The target was a pentapeptide repeat-containing protein from Micromonospora.

Target sequence: MPSQLDSRTGWLKLCKTDLRGANLEFASLRWCTLGGATMPAVLSGARMFGCQFEGAKGAVVGPVFVDEEATRFLGGGELEEWLSTQGAESVQVVG

Starting minibinder: PSAVDRAYARRTLRAILSAIVTPDSDMTVTDEGTVTVDGREFETIPEYVELAREVYAEVKAEKAA

This is the structural model for those sequences.
């Protein structure tokens, strides 16, 4: 964990960024700000298998696909739990 | 920004731009670091504006091939 990177959490903001249906499989969102509760990143329908979330924070709109076969389509509390297992304990799911 | 921070930023920018860039895309970026690709928008900081351009060019070329 970088010790000197306070601006890292503000270096990328996905506030109201429209990523609906995007293929983010194996992408890294480590240390990103995914917006806030009033301006979340919009990830509805996105494919997120293998996506890295360590250190990510903020808020997103789901539901998203979390498995390779695109059979697990998670939203709400289920998505929050999944994000926690991926290291994104500070990411809220809205809507 | 440190070399470690820049390396992380590059990986993240590549993930985002790979998700939204197409062969026909056009990107604009402001001095403040707002990046727009075909109406999809995100914000970075001024220090990474040139990095975003580098990554966009790489991604664009890969998708156009």
């Amino acid at each position: 964990m970088p010790s000197q990177l306070d601006s890292r959490t503000g270096w990328l903001k996905l506030c109201k960024t429209d990523l609906r249906g995007a293929n983010l499989e194996f992408a890294s969102l480590r240390w990103c700000t995914l917006g806030g509760a009033t301006m979340p990143a919009v990830l509805s329908g996105a494919r997120m298998f293998g996506c890295q979330f360590e250190g990510a924070k903020g808020a997103v709109v789901g539901p998203v696909f979390v498995d390779e076969e695109a059979t697990r389509f998670l939203g709400g509390g289920e998505l929050e739990e999944w994000l926690s297992t991926q290291g994104a304990e500070s990411v809220q799911v809205v809507g | 920004p440190s070399a470690v921070d820049r390396a992380y930023a590059r990986r993240t920018l590549r993930a985002i731009l790979s998700a939204i860039v197409t062969p026909d895309s056009d990107m604009t970026v402001t001095d403040e670091g707002t990046v727009t690709v075909d109406g999809r928008e995100f914000e970075t900081i001024p220090e990474y504006v040139e990095l975003a351009r580098e990554v966009y060019a790489e991604v664009k070329a890969e998708k156009a091939a």

None of these binders was made or assayed; all structures and binding effects are predictions.

## Candidate 1: A15S+I45T

Binder Ala15, in helix 1, rested against target Ala27, while loop residue Ile45 packed against target Trp11 and shared a backbone hydrogen bond with it. Predicted binding was essentially unchanged, and the starting design remained the parent. Both new side chains kept their packing partners. The backbone bond disappeared, perhaps offset by new contacts that included a salt bridge from binder Arg40 to target Asp18.

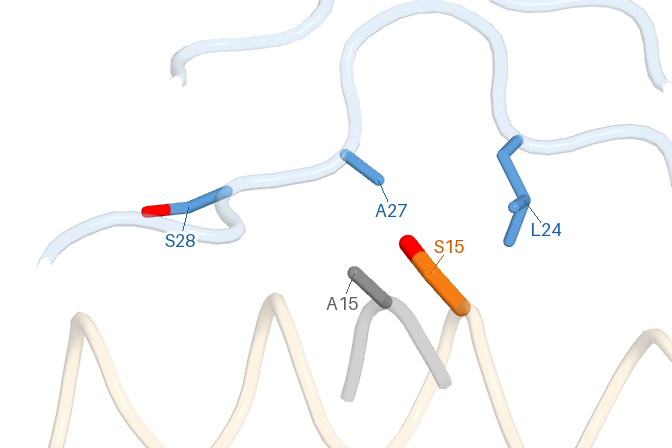
A15S, with the old side chain in gray, the new one in orange, and target Leu24, Ala27 and Ser28 in blue. In every panel, a dashed line is a polar contact in that particular model; the text counts only contacts that most of the models share.

## Candidate 2: T12A+A15S

In helix 1, Thr12 lay against target Trp11 and Ala15 against target Ala27. This pair of mutations was predicted to diminish binding. Both contacts survived, and Ser15 added a hydrogen bond to the backbone of target Ser28. Since A15S had appeared in a neutral candidate, shrinking Thr12 was the likelier cause, though it was not isolated.

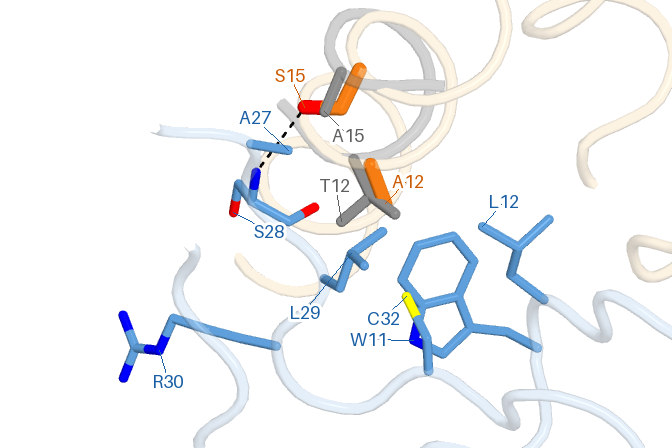
T12A+A15S beside target Trp11, Ala27 and Ser28.

## Candidate 3: T34I+R40N

Thr34, in binder strand 2, had no consistent target contact, and Arg40, in strand 3, only grazed target Asp18. The candidate was a far better predicted binder and became the parent.

Asn40 packed against target Thr17 and hydrogen-bonded to the Asp18 backbone, while Ile34 remained without a steady partner. The pose shifted: binder Glu41 gained a backbone bond with target Cys15, and binder Arg11 and Thr12 reached target Phe26 and Ala27, respectively. A short amide may have let the strand settle closer, although an indirect contribution from Ile34 could not be excluded.

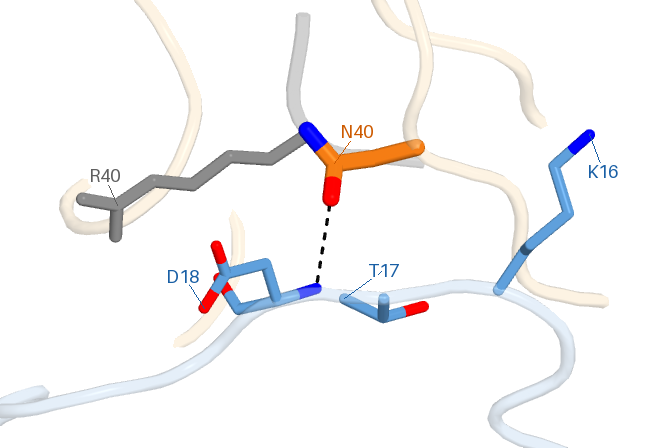
R40N beside target Lys16, Thr17 and Asp18.

## Candidate 4: F42S

Phe42, in strand 3, covered target Leu12 and Leu14. Serine was predicted to diminish binding sharply and was not kept. It reached only Leu14, and helix 1 lost contacts with target Leu24, Phe26 and Ala27. The ring probably both buried the leucines and helped hold the helix in position.

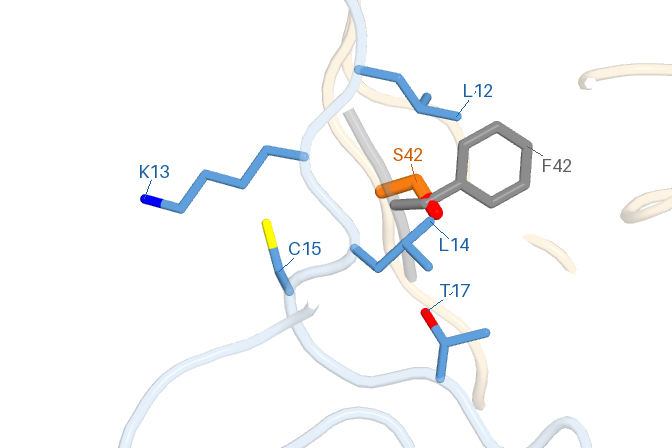
F42S facing target Leu12 and Leu14.

## Candidate 5: N40R+E43S

Along strand 3, Asn40 engaged target Thr17 and the Asp18 backbone, while Glu43 touched target Leu5 and paired with the Lys13 backbone. The result was a much poorer predicted binder. The restored Arg40 formed a salt bridge with Asp18 but lacked asparagine's backbone bond, Ser43 lost Leu5, and binder Glu41 no longer paired with target Cys15. This suggested that strand pairing mattered more than the added charge pair, though either mutation could have contributed.

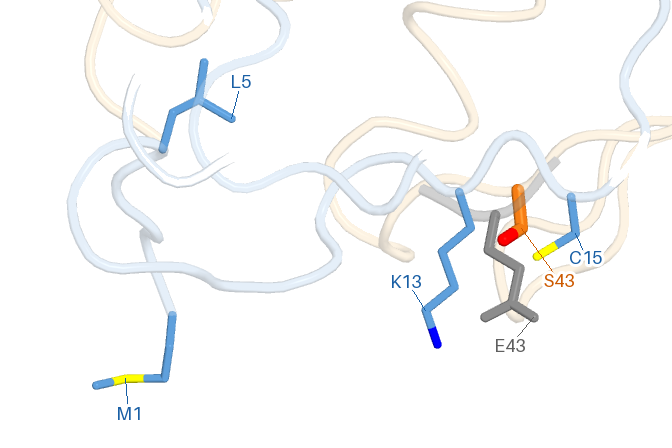
E43S near target Leu5, Lys13 and Cys15.

## Candidate 6: I16Y

Ile16, in helix 1, sat against target Leu12. Tyrosine made a poorer predicted binder. It left Leu12 for target Leu14, Thr17 and Leu19 and hydrogen-bonded to Thr17, while binder Glu41 lost its own bond to that residue. The larger ring may have intruded on the neighboring strand's contacts.

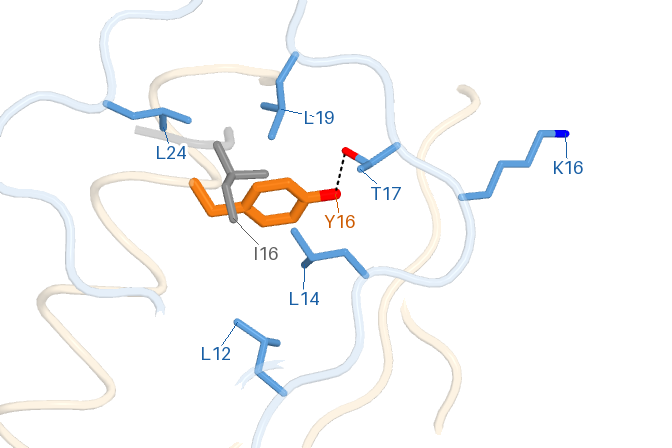
I16Y among target Leu12, Leu14, Thr17 and Leu19.

## Candidate 7: Y8E+I20Q

Both positions lay in helix 1, where Tyr8 contacted target Ser28 and Ile20 only brushed target Thr17, Asp18 and Leu19. Predicted binding stayed about level, and the parent was retained. Glu8 hydrogen-bonded to Ser28 and formed a salt bridge with target Arg30, while Gln20 remained marginal. Those gains may have been canceled by lost packing, including that of binder Ile16 on target Leu12.

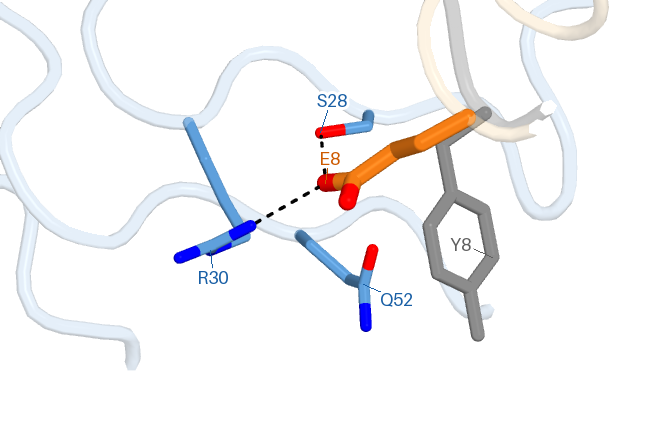
Y8E near target Ser28, Arg30 and Gln52.

## Candidate 8: E43Q

Glu43, in strand 3, touched target Leu5 and bonded to target Lys13 backbone to backbone. The mutation was predicted neither to boost nor to diminish binding appreciably, and was not adopted. Gln43 kept the backbone bond without the Leu5 contact, suggesting that this contact and the negative charge were dispensable.

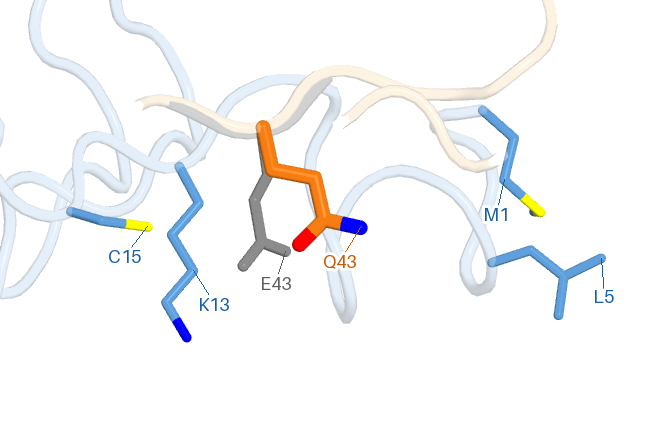
E43Q near target Leu5, Lys13 and Cys15.

## Candidate 9: T12E

In the parent's helix, Thr12 nestled against target Trp11 and Ala27 and hydrogen-bonded to the Ser28 backbone. Glutamate was predicted to diminish binding greatly. It retained those contacts, but binder Tyr8 lost target Ser28 and binder Ala15 lost target Leu24. A longer, charged side chain was probably costly to bury here and may have displaced the helix.

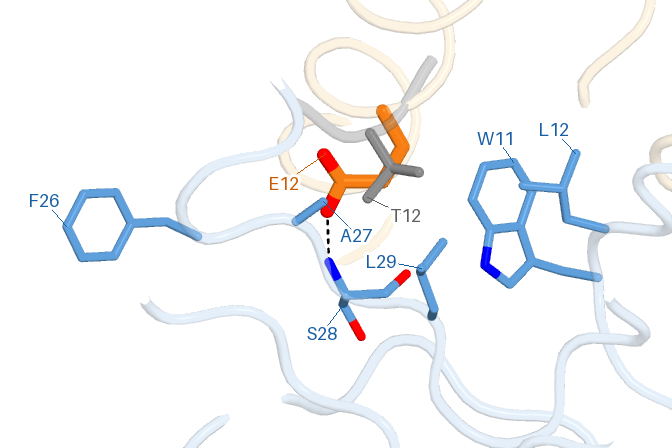
T12E beside target Trp11, Ala27 and Ser28.

## Candidate 10: T44E+I45F

Thr44, ending strand 3, hydrogen-bonded to the backbone of target Trp11, which binder Ile45 also engaged through packing and a backbone bond. This candidate was a far poorer predicted binder. Glu44 touched Trp11 without the hydrogen bond, while Phe45 kept isoleucine's contacts and added target Gly10. Loss of the threonine hydroxyl was a plausible cause, as was crowding by the new ring.

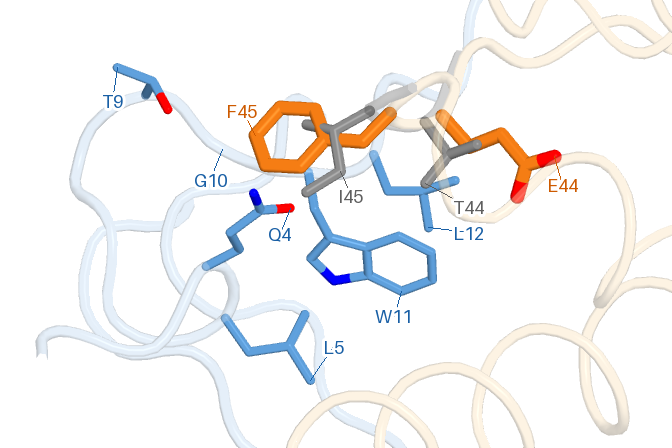
T44E+I45F around target Gly10 and Trp11.

## Candidate 11: I16V+N40E

Helix residue Ile16 contacted target Leu12, and strand residue Asn40 met target Thr17 and the Asp18 backbone. Together, the mutations were predicted to diminish binding. Val16 touched target Leu14 instead, and Glu40 kept the Asp18 bond but lost Thr17. Binder Glu41 also lost its backbone pairing with target Cys15 and Lys16. An acid near Asp18 may have unsettled the strand, or valine may have filled its space less well.

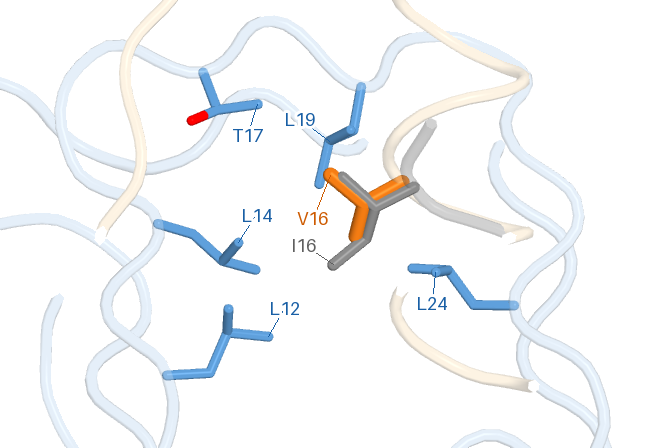
I16V facing target Leu12 and Leu14.

## Candidate 12: Y8N

Tyr8, in helix 1, leaned on target Ser28. Asparagine was predicted to boost binding, and this candidate became the parent. Asn8 kept the Ser28 contact, and binder Arg11 gained a hydrogen bond to the backbone of target Phe26. That bond had also appeared in candidates 5 and 7, so it was not a full explanation. A small polar side chain may simply have suited this polar patch.

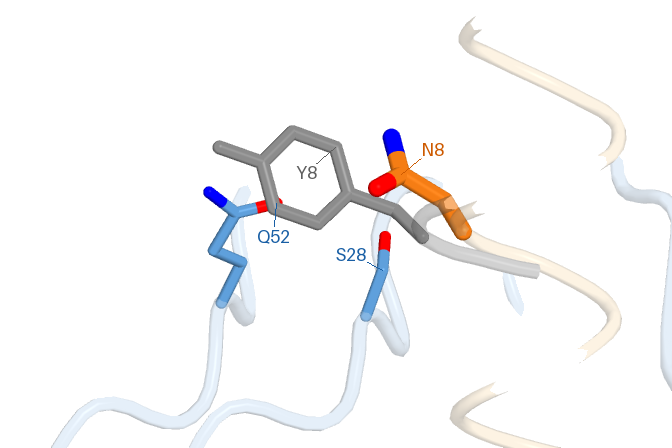
Y8N near target Ser28 and Gln52.

## Candidate 13: A15W+E43L

Helix residue Ala15 lay against target Leu24, and strand residue Glu43 paired with the backbone of target Lys13. A much poorer predicted binder resulted. Trp15 still touched Leu24, and Leu43 kept the pairing while adding packing against target Leu5, Lys13 and Cys15. The contacts did not explain the drop, though tryptophan may have been too bulky.

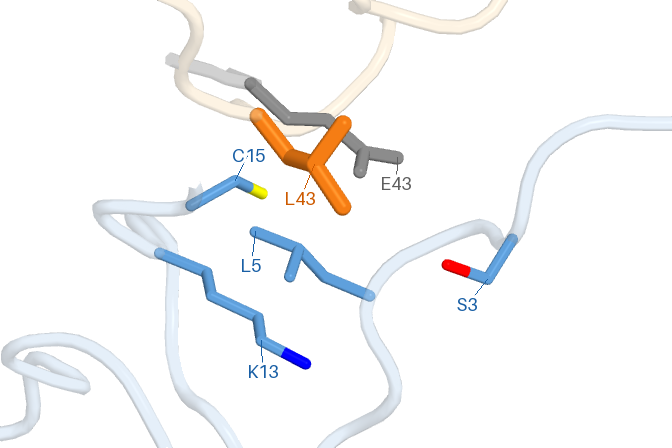
E43L near target Leu5, Lys13 and Cys15.

## Candidate 14: F42Q+E43P

In strand 3, Phe42 covered target Leu12 and Leu14, and Glu43 paired with target Lys13. These mutations were predicted to diminish binding severely. The binder could not be placed reliably, leaving its contacts unknown. Glutamine removed a hydrophobic ring and proline a backbone NH, so both packing and strand pairing probably suffered.

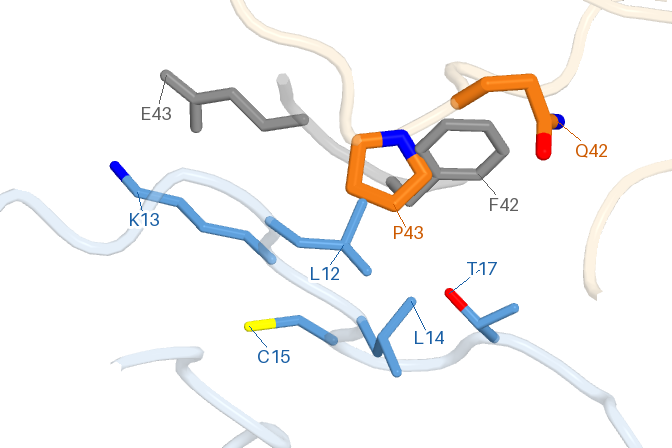
F42Q+E43P with target Leu12, Lys13 and Leu14.

## Candidate 15: L13D+E41D

Helix residue Leu13 packed against target Trp11. Strand residue Glu41 touched target Cys15 and bonded through its backbone to Cys15, Lys16 and Thr17. The candidate was a far poorer predicted binder. Asp13 scarcely reached Trp11, while Asp41 kept the hydrogen bonds but lost the Cys15 packing. Replacing a leucine beside the indole with a charge seemed the likelier cause, though it was not tried alone.

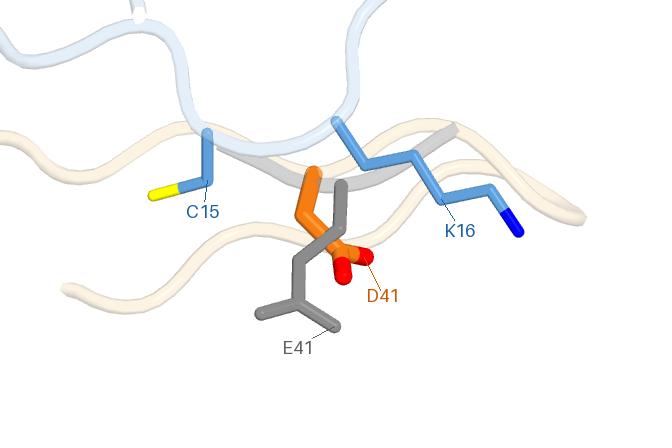
E41D beside target Cys15 and Lys16.

## Candidate 16: N8T+T12F

In helix 1, Asn8 touched target Ser28, and Thr12 engaged target Trp11, Ala27 and the Ser28 backbone. The pair was predicted to diminish binding markedly. Thr8 made only glancing contact. Phe12 reached additional target leucines but gave up the Ser28 hydrogen bond, and binder Ala15 and Ala19 lost target Leu24 and Ala22. The ring may have propped the helix away from the surface.

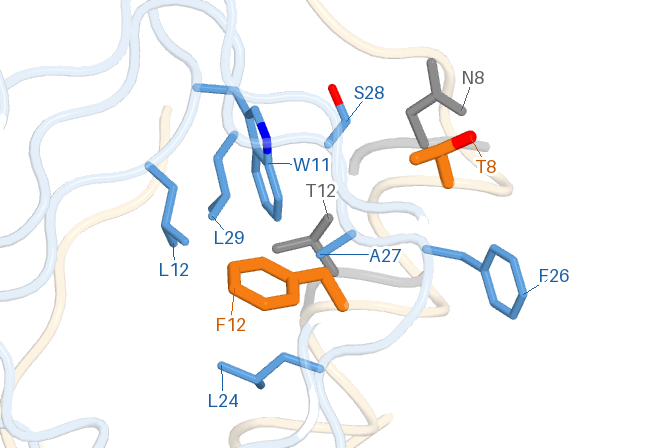
N8T+T12F among target Trp11, Leu12, Leu24, Ala27 and Ser28.

## The resulting design

The best design was candidate 12, carrying Y8N+T34I+R40N. It was a far better predicted binder than the start, with a confidently modelled interface.

Final sequence: PSAVDRANARRTLRAILSAIVTPDSDMTVTDEGIVTVDGNEFETIPEYVELAREVYAEVKAEKAA

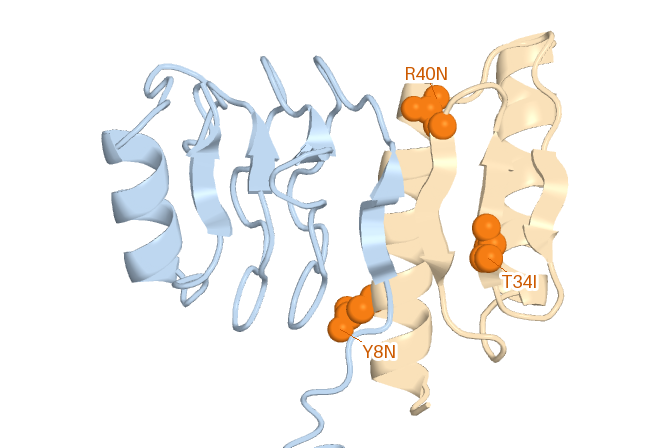
The final complex, with the target in pale blue, the binder in pale orange, and side chains that differ from the start as orange spheres.

## What the predictions favored

The predictions favored a binder whose residues 40 to 45 ran along target Trp11 to Asp18, largely through hydrogen bonds to the target backbone. The preferred side chains were a short neutral amide at 40 (introduced together with Ile34), phenylalanine at 42 over target Leu12 and Leu14, and Thr44 and Ile45 beside target Trp11. Positions 41 and 43 appeared to work mainly through their backbones, and 43 accepted glutamate or glutamine.

On the helix, the favored pattern was hydrophobic contact with target Trp11 from Ala9 and Leu13, joined by loop residue Tyr48, and a medium aliphatic side chain at 16 against target Leu12. Small residues faced the target's Ala22 to Ser28 loop: Asn8, the hydrogen-bonding Thr12, Ala15 and Ala19.

Single mutations argued against serine at 42, glutamate at 12 and tyrosine at 16. Paired mutations argued, less specifically, against alanine or phenylalanine at 12, charge at 13, 40 or 44, large rings at 15 or 45, and proline in the pairing strand. Extra contacts alone did not make a better predicted binder; the models favored keeping the strand paired and the helix close.